The target was a gamma-glutamylcyclotransferase from Burkholderiales, possibly a single domain of it: MLFIYGTLLPGLALHGAMQGARCIGEATVPGRLFDLGPYPALVPGPARVAGLLYAVSEAQLVRLDALEEYDPTNPAGSLYLRQRLPAALAHGRGVCEAFVYVYNRAVDAATPIPHGDYRRHLRERGGA

The starting design was a 94-residue minibinder: SEVRRRLRRILRRAGSVEEAIEKLFEEFMSPDSEFYEAFKEAFERYKSLPDEGSEEAHDLFIELVILFVKMFRQQGLFEEARELKLGLFEMYNQ

The target's site combined helical residues, including Gly16, Arg63, Ala66 and Leu67, with loop residues, including Ala13, Leu14, Gln19, Pro38, Tyr39 and Glu69. The binder met it with helices 4 and 5. All structures and binding effects were predicted from computer-generated models, not measured. Each trial substituted binder residues in the baseline, the best design up to that point.

Trial 1 combined Asp59Glu and Ile66Val. Asp59 had formed a salt bridge with target Arg63, while Ile66 lay against target Arg63, Ala66 and Leu67. The modelled interface was plausibly less stable. Glu59 kept the bridge, but the shorter valine lost Arg63, a possible cause.

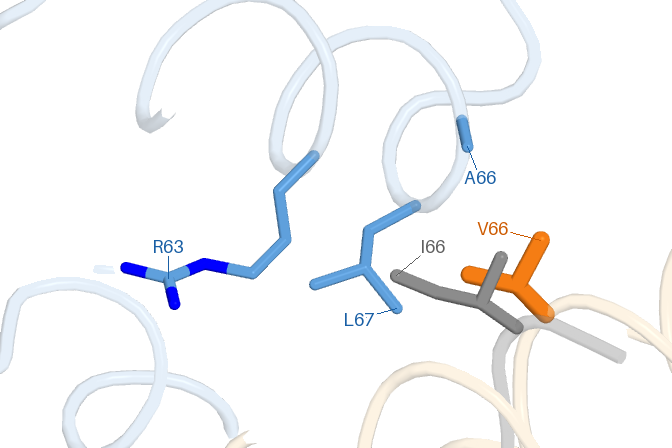
Ile66Val beside target Arg63, Ala66 and Leu67, with the old side chain gray, the new one orange and target residues blue. In every panel, a dashed line is a polar contact in that particular model; only those that persist from model to model count as bonds in the text.

Trial 2 paired Lys70Val with Leu86Ile. Lys70 had grazed target Ala66, and Leu86 had rested on target Pro38. The pair seemed to hurt predicted binding. Val70 made no lasting contact, while Ile86 added target Tyr39, leaving no clear explanation.

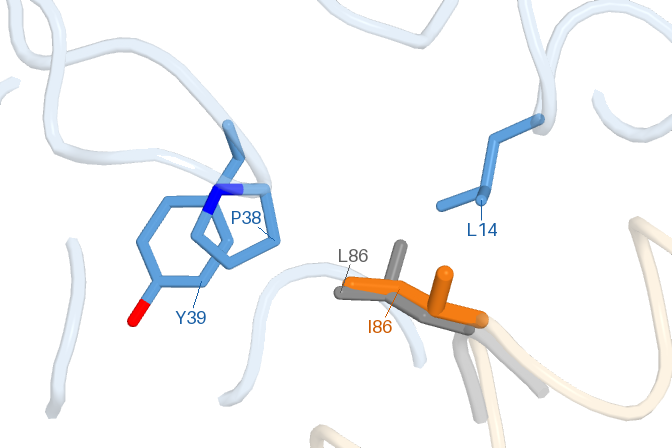
Leu86Ile beside target Leu14, Pro38 and Tyr39.

Trial 3, Phe89Gly, replaced a ring lying against target Leu14 and Leu67. So edited, the binder was expected to bind less strongly. Glycine only brushed target Ala13 and Leu14, and binder His58 lost target Gly16. Removing the ring probably uncovered a hydrophobic patch, and glycine also tends to loosen helices.

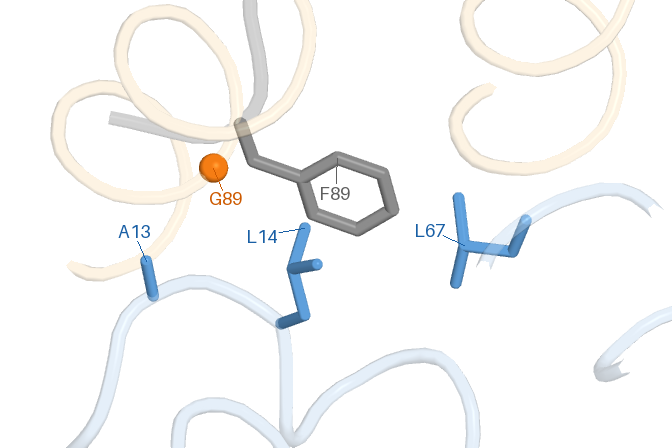
Phe89Gly beside target Ala13, Leu14 and Leu67.

Trial 4 combined Glu55Met, at a residue just reaching target Gln19, with Ile66Val, at the contact with target Arg63, Ala66 and Leu67. This form was predicted to grip less tightly. Methionine settled against Gln19, but valine again lost Arg63. The repeat cast suspicion on Val66, though it was never tested alone.

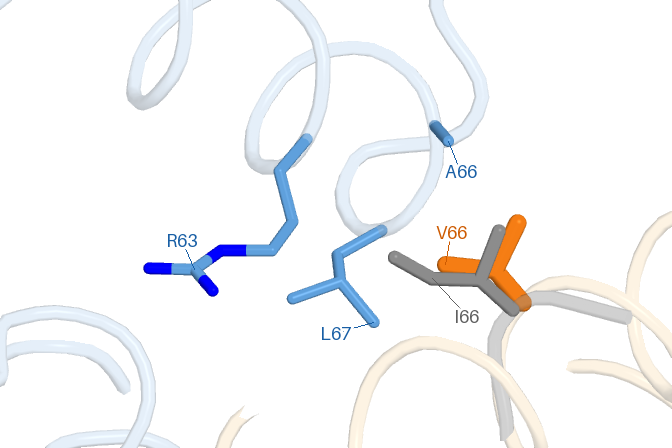
Ile66Val beside target Arg63, Ala66 and Leu67.

Trial 5, Asn93Thr, changed a residue hydrogen-bonded to the backbone of target Ala13. The complex was computed to be less tight than the baseline. Threonine merely skimmed target Ala13 and Gly16, its hydroxyl probably too short in reach to replace the amide.

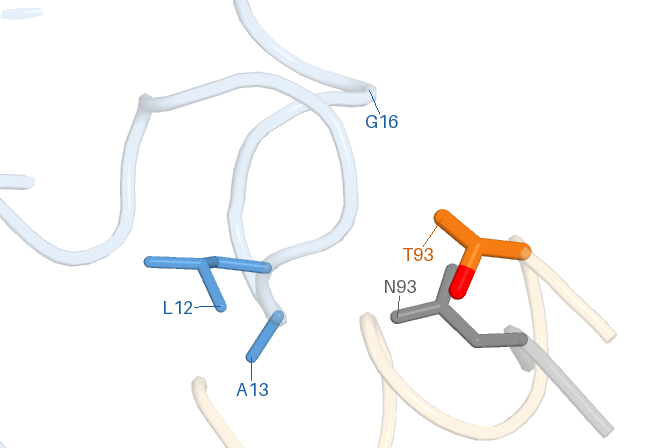
Asn93Thr beside target Leu12, Ala13 and Gly16.

Trial 6 joined Arg73Lys and Arg82Leu. Arg73 had a salt bridge to target Glu69 and a hydrogen bond to the target's Gly77 backbone. Arg82 lay against target Tyr39 and Leu79, hydrogen-bonding to the tyrosine. The substitutions produced weaker predicted binding. Lys73 only touched Glu69, while Leu82 kept the packing and gained a backbone hydrogen bond to Glu69. Losing the arginines' polar bonds probably outweighed that gain.

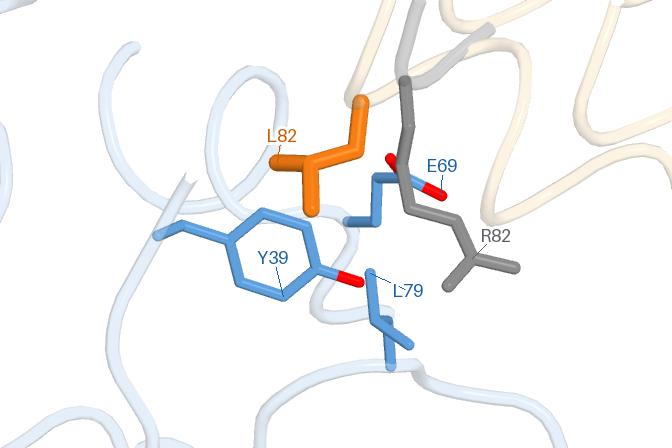
Arg82Leu beside target Tyr39, Glu69 and Leu79.

Trial 7 combined Glu55Pro and Leu86Phe, at residues that had grazed target Gln19 and rested on target Pro38, respectively. The modelled interface was plausibly more stable, and both substitutions entered the baseline. Proline remained peripheral, while phenylalanine left Pro38 for target Thr7, Ala13, Leu14 and Tyr39. The broad ring may have filled this largely nonpolar patch better, though the pairing left credit uncertain.

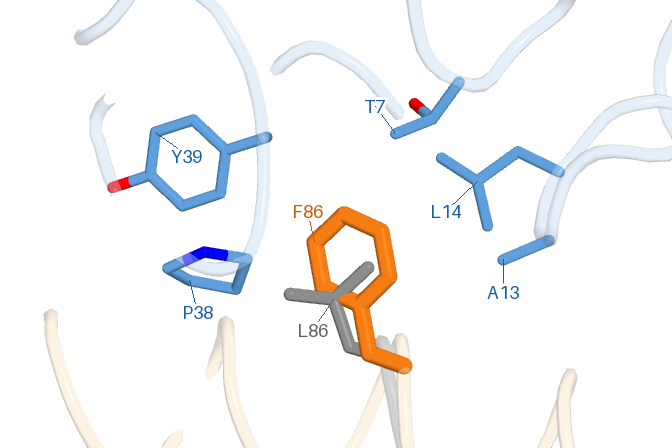
Leu86Phe beside target Thr7, Ala13, Leu14, Pro38 and Tyr39.

Trial 8 paired Glu18Ala, at a residue without steady target contact, with His58Asn. His58 had touched target Gly16 and Gln19 and hydrogen-bonded to the Gly16 backbone. The pair seemed to help predicted binding, and both were carried forward. Ala18 stayed clear of the target. Asn58 kept the backbone bond and bonded to Gln19, as did binder Asp59 and the Pro55 backbone. This polar network offered a likely reason, but neither substitution was isolated.

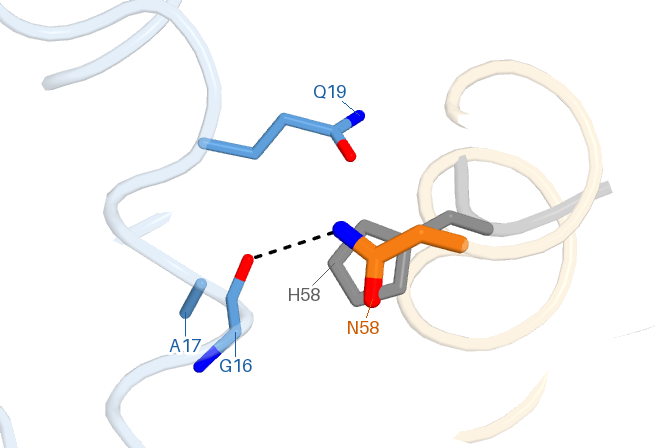
His58Asn beside target Gly16, Ala17 and Gln19.

Trial 9, Pro55Gln, changed a residue whose backbone hydrogen-bonded to target Gln19. The edited binder was expected to bind less strongly. Glutamine touched Gln19 and bonded to its backbone, while binder Asp59 lost its bond there. With contacts also gained and lost elsewhere, no clear cause emerged.

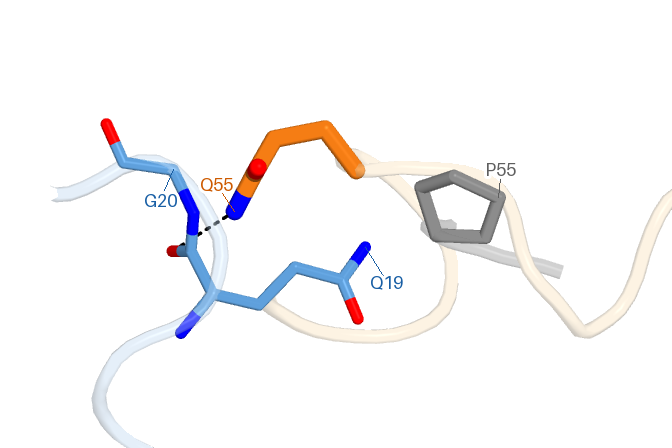
Pro55Gln beside target Gln19 and Gly20.

Trial 10 combined Asp59Gln and Phe89Trp. Asp59 had bonded to target Gln19 and Arg63, and Phe89 had covered target Leu14 and Leu67. This form had a looser predicted grip. Gln59 hydrogen-bonded to Arg63 but lost the charge pairing and Gln19. Trp89 additionally reached target Ala13 and Ala17, while binder Ile62 and Lys85 lost packing. Either the missing charge or crowding could have been responsible.

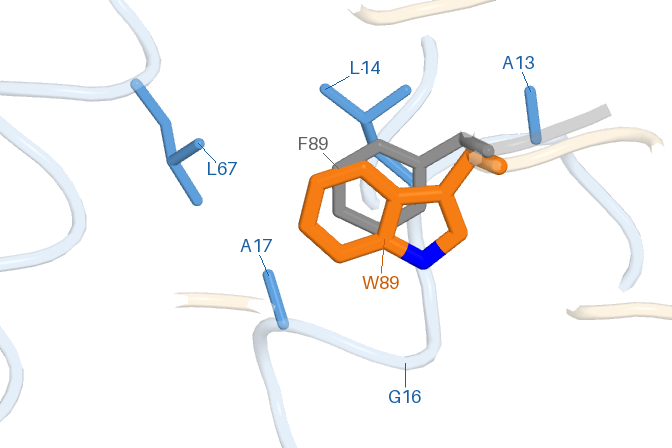
Phe89Trp beside target Ala13, Leu14, Ala17 and Leu67.

Trial 11 joined Phe78Ser and Arg82Glu. Phe78 had brushed target Glu69, while Arg82 had engaged target Tyr39, Glu69 and Leu79. The complex was computed to be far less tight than the baseline. Ser78 had no steady contact, Glu82 sat close to the like-charged Glu69, and binder Lys85 lost its salt bridge there. Repulsion probably contributed.

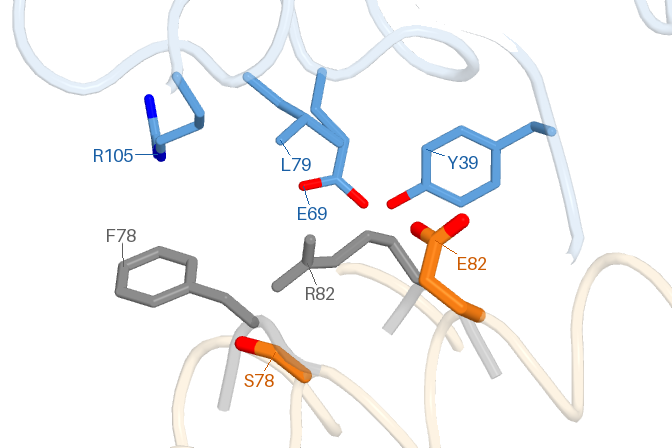
Arg82Glu and Phe78Ser beside target Tyr39, Glu69, Leu79 and Arg105.

Trial 12, Val65Leu, changed a residue in marginal contact with target Leu67. It produced weaker predicted binding. Leucine packed against Leu67, while binder Val69 lost touch with target Glu69. The extra bulk may have shifted the helix, but the contacts did not settle the cause.

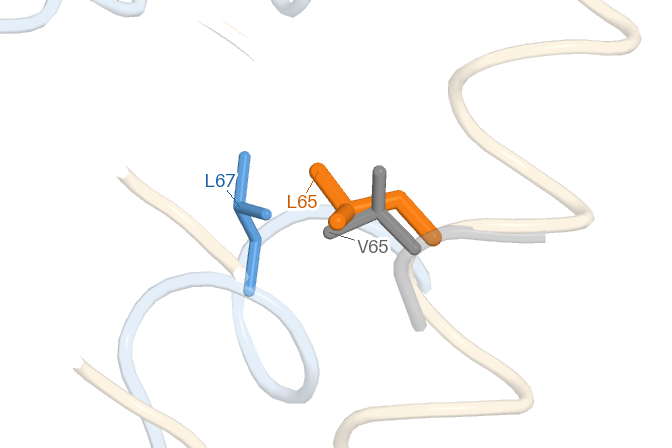
Val65Leu beside target Leu67.

Trial 13 combined Arg82Tyr and Phe86Ile. Arg82 had contacted target Tyr39, Glu69 and Leu79, and Phe86 target Thr7, Ala13, Leu14 and Tyr39. The modelled interface was plausibly far less stable. Tyr82 hydrogen-bonded to Thr7 but lost Glu69 and the bond to Tyr39. Ile86 lost Tyr39, and binder Pro55 and Asp59 released target Gln19. Giving up both the positive charge and the phenylalanine ring was probably costly.

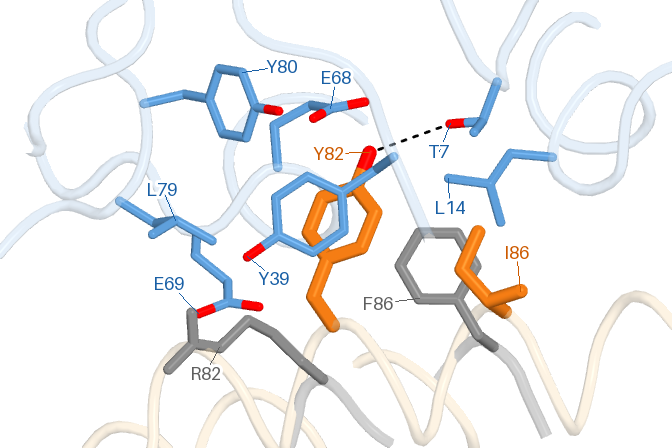
Arg82Tyr and Phe86Ile beside target Thr7, Leu14, Tyr39, Glu69 and Leu79.

Trial 14, Ile62Val, shortened a side chain lying against target Ala17 and Arg63. It seemed not to matter for predicted binding, and the baseline stood. Valine kept only Ala17, and binder Asn58 lost its bond to target Gln19. A smaller hydrophobic residue apparently sufficed here.

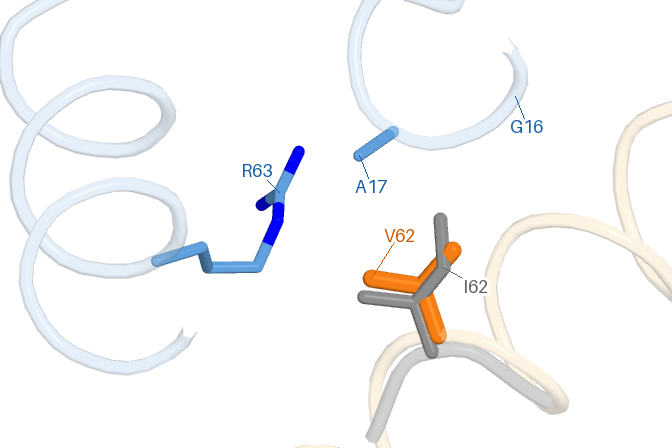
Ile62Val beside target Gly16, Ala17 and Arg63.

Trial 15 paired Ile62Pro with Ile66His. Between them, the isoleucines had covered target Ala17, Arg63 and Ala66. So edited, the binder was expected to bind far less strongly. The model could not place it reliably, so new contacts were unknown. Proline may have disrupted helix 4, and polar histidine may have suited the surface poorly.

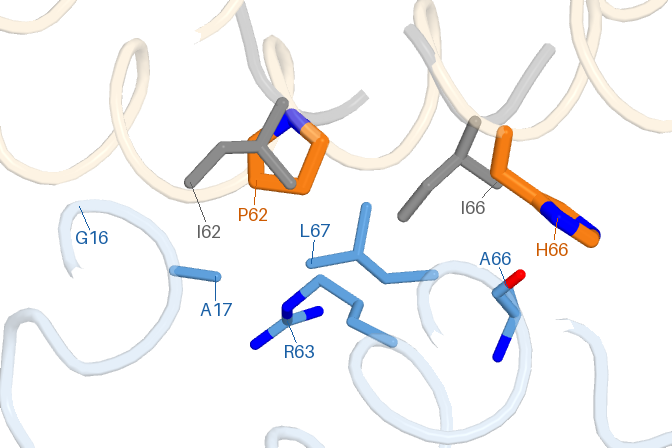
Ile66His and Ile62Pro beside target Ala17, Arg63, Ala66 and Leu67.

Trial 16, Lys85Arg, changed a residue that lay against target Leu67, hydrogen-bonded to its backbone and formed a salt bridge with target Glu69. This form was predicted to grip far less tightly. Arginine kept all of these and added target Leu14, so the contacts did not explain the drop. Its bulkier head may have fitted poorly.

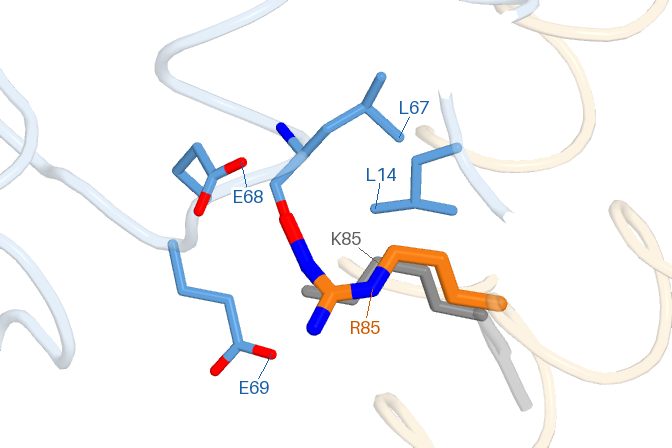
Lys85Arg beside target Leu14, Leu67, Glu68 and Glu69.

Trial 17 combined Lys85Arg with Phe86Glu. Lys85 had held target Leu67 and Glu69, and Phe86 the patch around target Leu14. The complex was computed to be far less tight than the baseline. Arg85 kept the lysine's contacts, while Glu86 touched only target Pro38 and Tyr39. A carboxylate probably suited the patch badly, but Lys85Arg alone had already caused a large predicted loss.

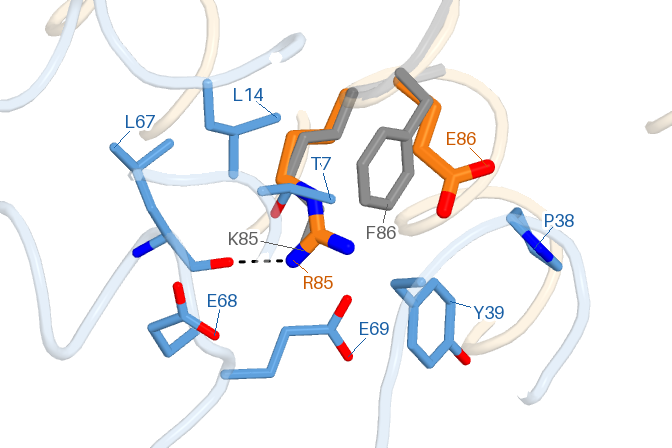
Lys85Arg and Phe86Glu beside target Leu14, Pro38, Tyr39, Leu67 and Glu69.

Trial 18, Pro55Glu, restored the starting residue where proline's backbone had bonded to target Gln19. It left predicted binding essentially unaltered, and proline stayed. Glutamate kept that bond and also lay against Gln19. This suggested that Leu86Phe had supplied the gain in trial 7, although the baseline had since changed.

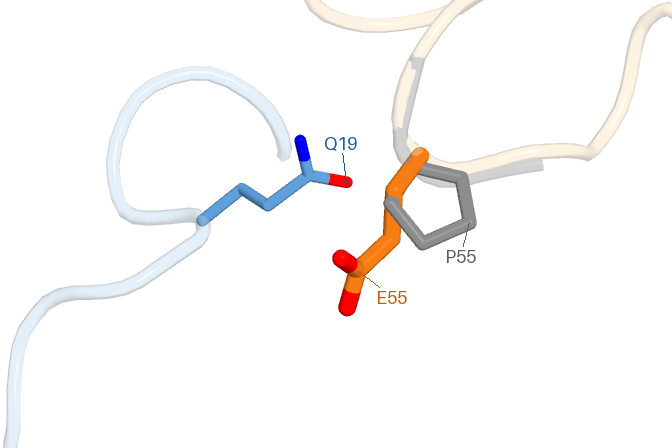
Pro55Glu beside target Gln19.

Trial 19, Ala81Leu, enlarged a residue with no steady target contact. The modelled interface was plausibly more stable, and the substitution was kept. Leucine packed against target Glu69, which gained a salt bridge with binder Arg82. Binder Val69 and Arg73 stopped packing there, and Arg82 lost its hydrogen bond to target Tyr39. Leucine may have steadied the glutamate among its positive partners.

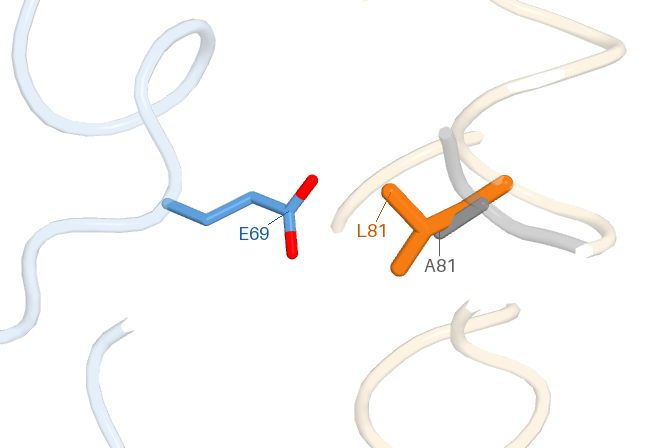
Ala81Leu beside target Glu69.

The best design carried Glu18Ala, Glu55Pro, His58Asn, Ala81Leu and Leu86Phe. It was predicted to bind far better than the start, with a confidently modelled interface: SEVRRRLRRILRRAGSVAEAIEKLFEEFMSPDSEFYEAFKEAFERYKSLPDEGSPEANDLFIELVILFVKMFRQQGLFEELRELKFGLFEMYNQ

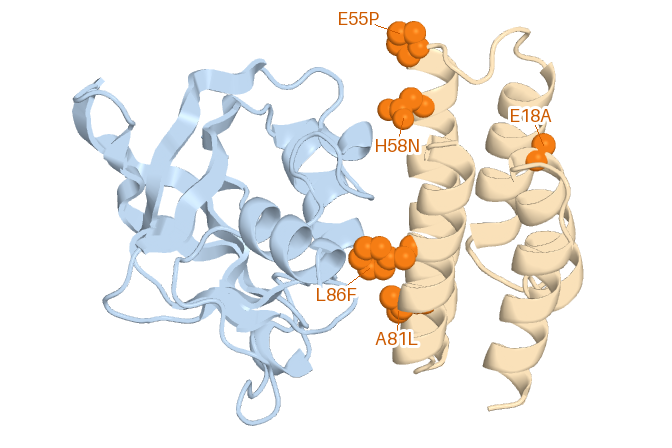
The whole final complex, with the target pale blue, the binder pale orange and side chains differing from the start as orange spheres.

The predictions favored a hydrophobic center with polar anchors around it. Binder Phe86 and Phe89 covered the patch around target Ala13, Leu14, Tyr39 and Leu67, while Ile66 and either isoleucine or valine at 62 lined the target's helices. Target Glu69 was best met by binder Arg73, Arg82 and specifically Lys85, with Leu81 alongside. At the edges, the favored design used Asn58 for target Gly16 and Gln19, Asp59 for target Arg63 and Gln19, and Asn93 for the target's Ala13 backbone. Binder position 55 accepted proline or glutamate.

The predictions argued against binder Gln55, Leu65, Arg85, Gly89 and Thr93, each tested alone. On the evidence of paired substitutions only, they also disfavored proline at 62, valine or histidine at 66, replacing Arg82, and acidic side chains facing target Glu69 or the hydrophobic patch. Added contact alone did not reliably improve predicted binding.